Mutating an antibody Fv against a helicase

The site on this helicase poses a mixed chemical problem. Nonpolar and aromatic side chains lie among charged groups and exposed backbone, so a binder must cover greasy surface without stranding polar atoms that give up their water.

The target, possibly a single domain of the helicase: MHRVSRFFQPLPCSPKPIKHLYLLKCEITGLYKIGSTTGDVRVRINKLYSNSHAFQRSIKTVKVWEGCGFCEYYILQCLEKLRTPHPFYSNGHTEWFKYTSDESSLIRTVESIISSFK

The starting Fv, heavy chain (HC) and light chain (LC): VH: QVQLVQSGAEVKKPGASVKVSCKASGYTSANNAIHWVRQAPGQGLEWMGYINIDSRDTKYNEKFRGKATMTSDTSASTAYMELSSLRSDDTAVYYCARLSEDSLYLAYWGQGTTVTVSS VL: DIVMTQSPSTLSASVGDRVTITCKASQDIKKYLAWYQQKPGKAPKLLISDASTLQSGVPSRFSGSGSGTEFTLTISSLQPDDFATYFCQQYYDFPFTFGQGTKLEIK

Predicted structure:
């Protein structure tokens, strides 16, 4: 993979808020989501999926990589072939994907991508 | 078409265990959770929990934790529920069910499996 | 757990009658309520989702209303096929819970 990232263009002369990369799992569907946030991940989940409390509680945070949010877009491009619309909400929230290997393998894949940007 | 076909009726003595199966067909992989619902004779419905056939993730109604164990066989698209240490008040019809394609209500139901526990 | 309370427990009615079944939730469940019909020896059949959305293939004499903590199922003109037991179910939070049922009997 090319080390120069076209997906990340920080503004010159100003500090950017630190973004954290997160991996979520929907326990009902078994689908995963990659995202980033400057704030608390649980608060982000509650804002994104505000209607049904059962649905919100079905979303588990698998892992958070502090300060690694700059990788989000590139990771989504790497996982594009696995992209699967979430059956409950696909509009505007199409970063869900199906991963048929074990969860630890997915975590290692994400961490390998993060390492390529160090 | 979504179809859920359950295993046949069982008659058991107290203290035994039973394993009920639910084979799902006509299903997309993105919505592969099987819910279990019990109905004692002449009584209402009780949600027992779910298992996702593919990931094997489970959620139990706390009332049935320790009584019921849910497992799955992904290659057979089949969910199982085992009831342990059977008592006469475990006599019921046990349904498997699936959610609708776009929400959390139980849209698709199996035919039910009658489990009778008699001494 | 969210307790769902149906009333009445048993309802006797005649063909052609208008009947109403009530379901009360122990807390605000917004619109996340379904109604099911169950005939003896059969699995429950979904009639209404999201408190008021009639399912495909369900006769238009069935209707649902309500939000928050109080919900109703109405059959506007009772038919012979409608004698059954009716259940409400909340899916706002886990564990999912059902009302105790309303048995609708022929008078």

All structures and effects here are computational predictions, judged at the interface rather than measured. Numbering is sequential along each chain, not by an antibody scheme, and residues without HC or LC belong to the target. Each trial alters the parent, the best design so far, and only an improvement is carried forward.

Problem: What follows from two CDR-L3 mutations, D to Y at LC position 93 and F to V at LC position 94?

Solution: The pair is expected to reduce affinity sharply. In the parent, LC D93 hydrogen-bonds to H53 and forms a salt bridge with R57, while LC F94 rests against I28 and A54. The variant cannot be placed reliably, but losing both the charge and the aromatic bulk is a plausible cause.

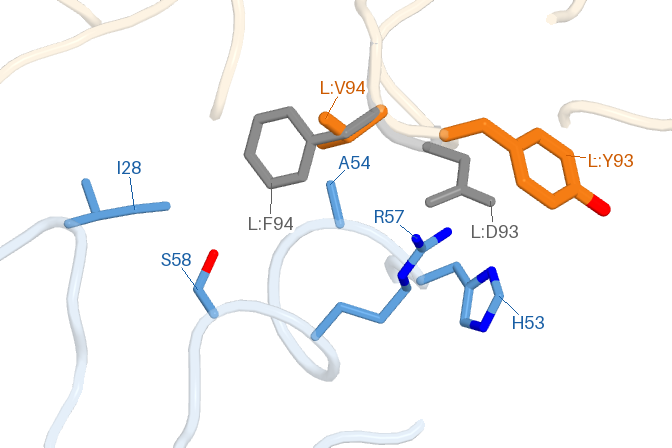
LC D93 to Y and LC F94 to V are overlaid on the parent's pose near I28, H53, A54 and R57, with old side chains gray, new ones orange and target residues blue. The close-ups each come from a single predicted structure, whose polar contacts are dashed; only those that persist from model to model count as bonds in the text.

Problem: How does the parent respond to S to G at HC position 100 and Y to D at LC position 32?

Solution: These mutations are expected to enhance affinity, and both enter the parent. In CDR-H3, HC S100 has no stable contact, and glycine only grazes F88. In CDR-L1, LC Y32 lies against N51, whereas aspartate just brushes N51 and S52.

The benefit may arise elsewhere. HC N52 gains a hydrogen bond to the T29 backbone, HC D54 pairs with K98, and HC L99 meets F88, although LC Y92 and LC D93 lose their hydrogen bonds to H53. Neither mutation can be credited alone.

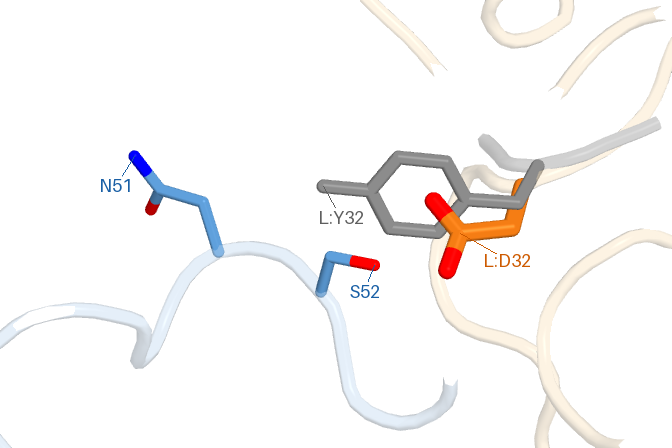
LC Y32 to D is shown beside N51 and S52.

Problem: What happens with E to M at HC position 101 and F to D at LC position 94?

Solution: A large drop in affinity is expected, and no dependable pose emerges. HC E101 only skims P87 and F88 in the parent, while LC F94 covers A54. Aspartate is probably a poor substitute there, since a methyl group cannot repay the cost of stripping water from a charge.

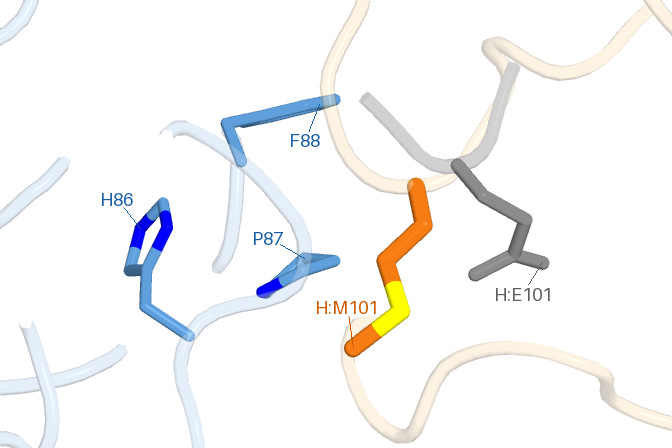
HC E101 to M is overlaid on the parent's pose near H86, P87 and F88.

Problem: What is the effect of Y to H at LC position 92 with D to L at LC position 93?

Solution: This trial is expected to reduce affinity greatly. LC Y92 normally leans on H53 and bonds backbone to backbone with A54, next to the salt bridge from LC D93 to R57. The new contacts are uncertain, but leucine, though similar to aspartate in size, cannot form that bridge.

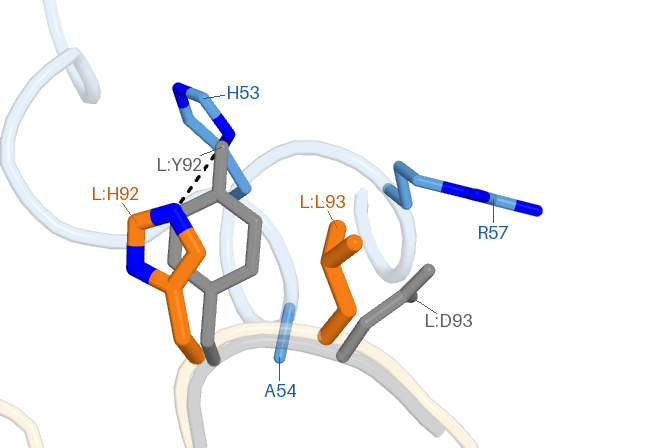
LC Y92 to H and LC D93 to L appear with H53, A54 and R57.

Problem: How does L to I at HC position 104 fare alongside D to Y at LC position 93?

Solution: Predicted affinity falls steeply. The pose shifts, and HC residue 104 goes from touching A54, F55 and F88 to touching F55, P87 and F88. LC Y93 sits against S52, with no bridge to R57. HC N52 trades its bonds to the I28 and T29 backbone for one to the E27 backbone. The new arrangement apparently fails to replace what is lost.

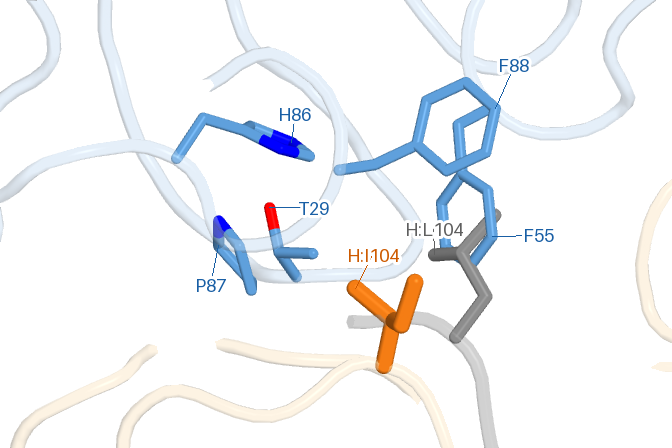
HC L104 to I is shown near F55, P87 and F88, with the parent overlaid on the new pose.

Problem: What if L to I at HC position 104 comes with D to H at LC position 32?

Solution: The combination is expected to reduce affinity markedly. LC H32 hydrogen-bonds to the N51 backbone, where aspartate makes only glancing contact, and CDR-L3 gains bonds too. However, HC I104 keeps F88 while losing A54 and F55, and HC D54 parts from K98. Isoleucine branches closer to the backbone than leucine and may fit this nonpolar patch less well.

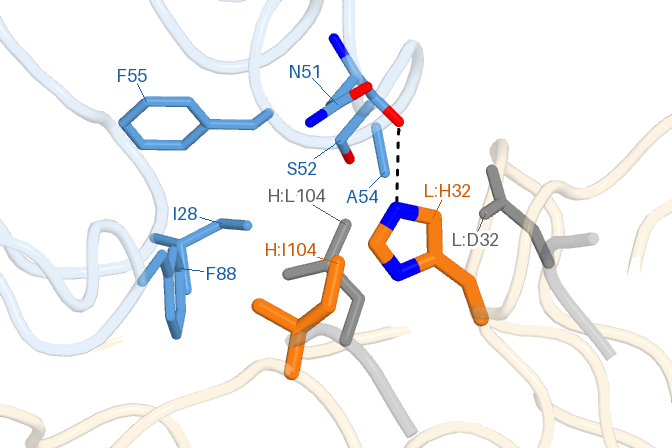
HC L104 to I and LC D32 to H appear with N51, A54, F55 and F88.

Problem: What comes of S to T at HC position 55 and Y to P at HC position 105?

Solution: Much weaker binding is predicted, with no trustworthy placement. The parent's contacts do not explain this, since HC S55 scarcely reaches G30 and HC Y105 has no consistent target partner. Proline restricts the backbone and might distort CDR-H3 beside HC L104.

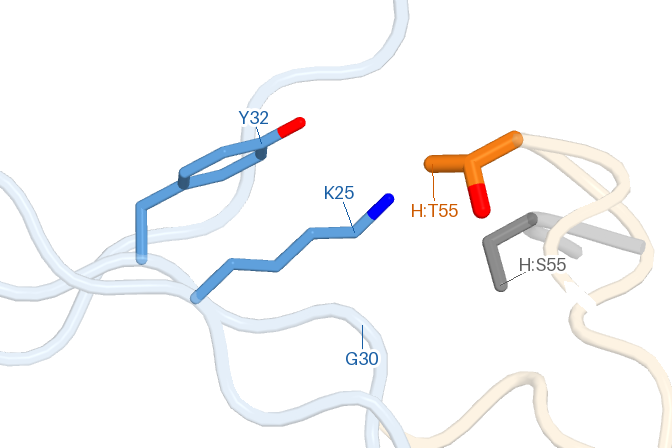
HC S55 to T is shown near the target's K25, G30 and Y32.

Problem: How do L to G at HC position 104 and Y to F at LC position 92 affect binding?

Solution: Together they are expected to reduce affinity severely, and the pose is unresolved. Glycine removes the side chain that covers A54, F55 and F88. LC F92 could in principle keep tyrosine's contact with H53 and backbone bond to A54, so the missing leucine is the likelier cause.

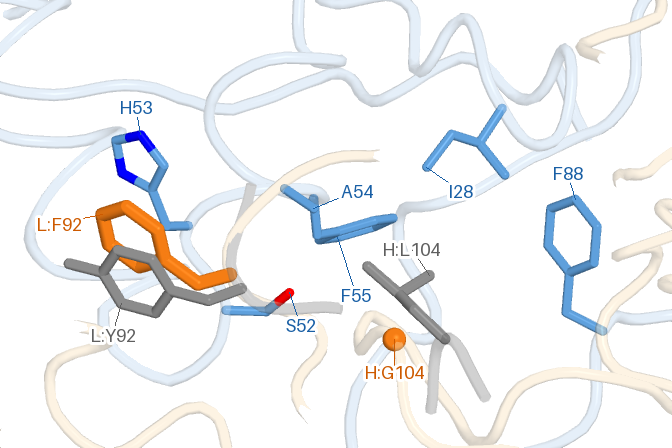
HC L104 to G and LC Y92 to F appear with H53, A54, F55 and F88.

Problem: What results from D to N at LC position 32 and F to Y at LC position 94?

Solution: Enhanced affinity is expected, and this variant becomes the parent. Where aspartate hardly engages, LC N32 hydrogen-bonds to the N51 backbone and to Y89, plausibly because an amide can donate as well as accept. LC Y94 retains the contact with A54, lies against R57, bonds to it through the binder's backbone, and also hydrogen-bonds to S58. A ring bearing a hydroxyl seems to suit this partly polar helix.

HC S103 and HC L104 also engage Y89, while the links to T29 and K98 lapse and HC L104 leaves A54. Each mutation's share is unknown.

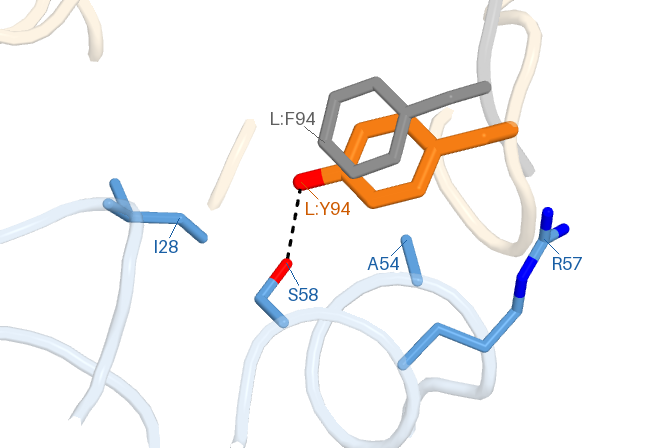
LC F94 to Y is shown with I28, A54, R57 and S58.

Problem: What follows from Y to H at HC position 50 and Y to A at LC position 94?

Solution: The mutations are expected to reduce affinity strongly. In CDR-H2, HC H50 keeps tyrosine's contact with I28 but loses E27. LC A94 barely reaches A54 and gives up R57 and S58. The links to T29 and K98 return, but apparently cannot offset the smaller side chains.

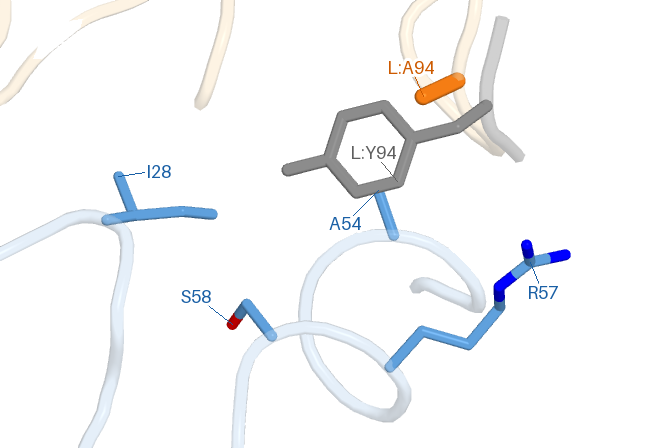
LC Y94 to A is shown with I28, A54, R57 and S58.

Problem: How does the parent take L to W at HC position 104 with D to Y at LC position 93?

Solution: Expected affinity is far lower. HC W104 still touches I28 and F88 but exchanges Y89 for F55, and HC S103 loses its bond to Y89. LC Y93 stays against H53 without aspartate's hydrogen bond or its bridge to R57. Added bulk seems no substitute for these polar pairings.

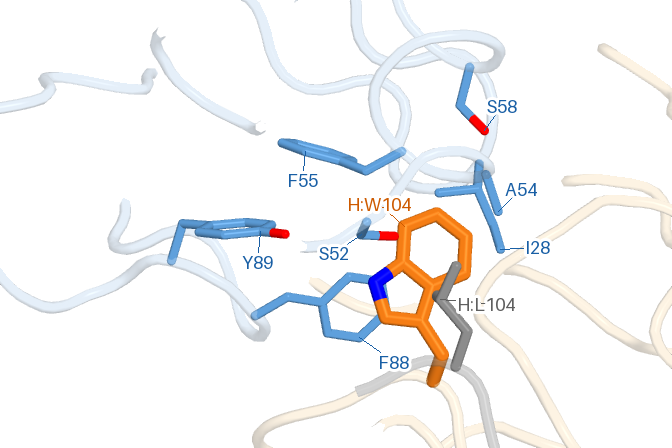
HC L104 to W appears among I28, F55, F88 and Y89.

Problem: What happens with G to N at HC position 100 and N to G at LC position 32?

Solution: This exchange is expected to reduce affinity substantially. HC residue 100 grazes F88 either way, whereas LC G32 loses the bonds to N51 and Y89. That points to the missing LC amide, although HC G100 may also help shape its loop.

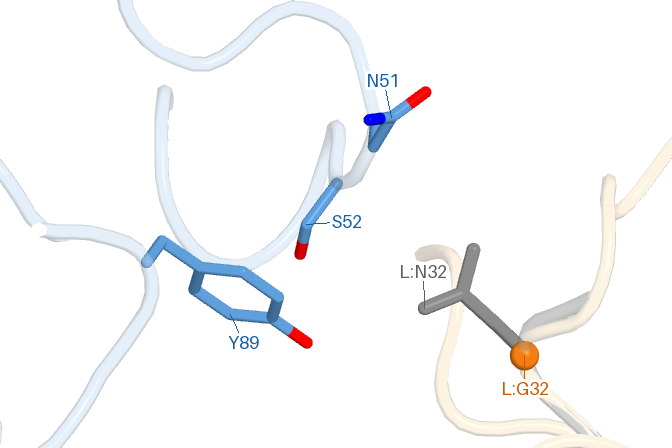
LC N32 to G is shown with N51, S52 and Y89.

Problem: What is the effect of N to L at HC position 52 and Y to I at LC position 91?

Solution: A large loss of affinity is predicted. HC L52 touches E27 but cannot reproduce asparagine's hydrogen bond to the I28 backbone. LC I91 keeps faint contact with S52 and A54 but leaves Y89, which also loses its bond to HC S103. Either loss could contribute.

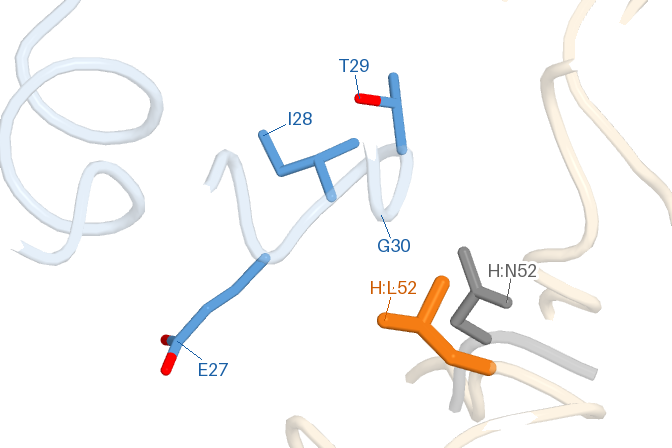
HC N52 to L appears beside E27, I28, T29 and G30.

Problem: How do Y to E at LC position 91 and D to L at LC position 93 fare?

Solution: They are expected to reduce affinity greatly, leaving no credible pose. Leucine cannot supply aspartate's polar links to H53 and R57, and glutamate may bury a charge where LC Y91 lightly borders S52, A54 and Y89.

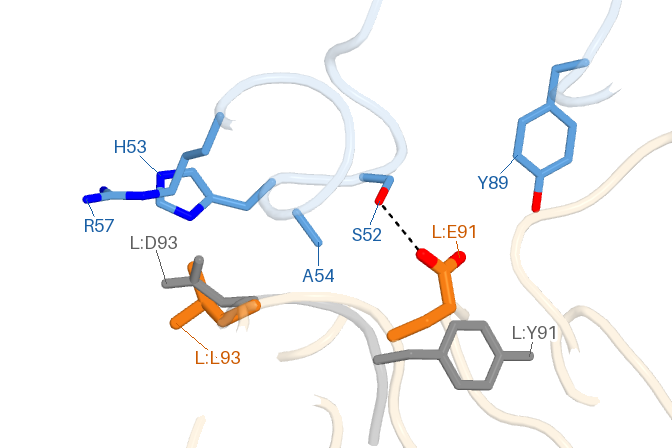
LC Y91 to E and LC D93 to L appear with S52, H53, R57 and Y89.

Problem: What comes of Y to L at LC position 91 and F to L at LC position 96?

Solution: Modelled affinity drops sharply. LC L91 replaces tyrosine's light contacts with a backbone hydrogen bond to S52, but LC L96 only brushes A54, which phenylalanine covers. CDR-H3 gains P87 while losing contacts with I28, F88 and Y89. The two rings may support the neighbouring loop.

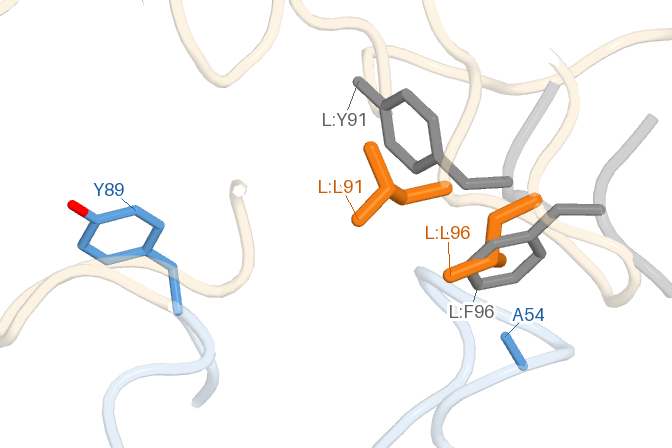
LC Y91 to L and LC F96 to L are shown with A54 and Y89.

The best design carries S to G at HC position 100, Y to N at LC position 32 and F to Y at LC position 94. Together these are expected to enhance affinity greatly over the start, and the interface is predicted with confidence.

Its sequence: VH: QVQLVQSGAEVKKPGASVKVSCKASGYTSANNAIHWVRQAPGQGLEWMGYINIDSRDTKYNEKFRGKATMTSDTSASTAYMELSSLRSDDTAVYYCARLGEDSLYLAYWGQGTTVTVSS VL: DIVMTQSPSTLSASVGDRVTITCKASQDIKKNLAWYQQKPGKAPKLLISDASTLQSGVPSRFSGSGSGTEFTLTISSLQPDDFATYFCQQYYDYPFTFGQGTKLEIK

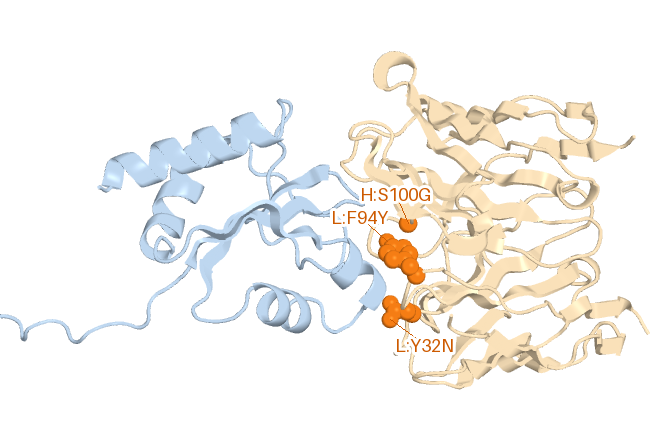
The final complex shows the target in pale blue and the binder in pale orange, with side chains that differ from the start as orange spheres.

Because the mutations come in pairs, preferences at single positions are inferences. Along the helix from H53 to S58, the predictions favor backbone pairing by LC Y92, an acid at LC 93, and an aromatic at LC 94, preferably tyrosine, with rings retained at LC 91 and LC 96. Against I28, F88 and Y89 they favor leucine at HC 104. Exposed target backbone appears best served by the amides of LC N32 and HC N52, while the untested HC D57 supplies a salt bridge to K25.

The predictions disfavor hydrophobic replacements at LC 93, small or acidic residues at LC 94, a reshaped side chain at HC 104, and possibly proline beside it. An added hydrogen bond is no guarantee of improvement when existing packing is lost.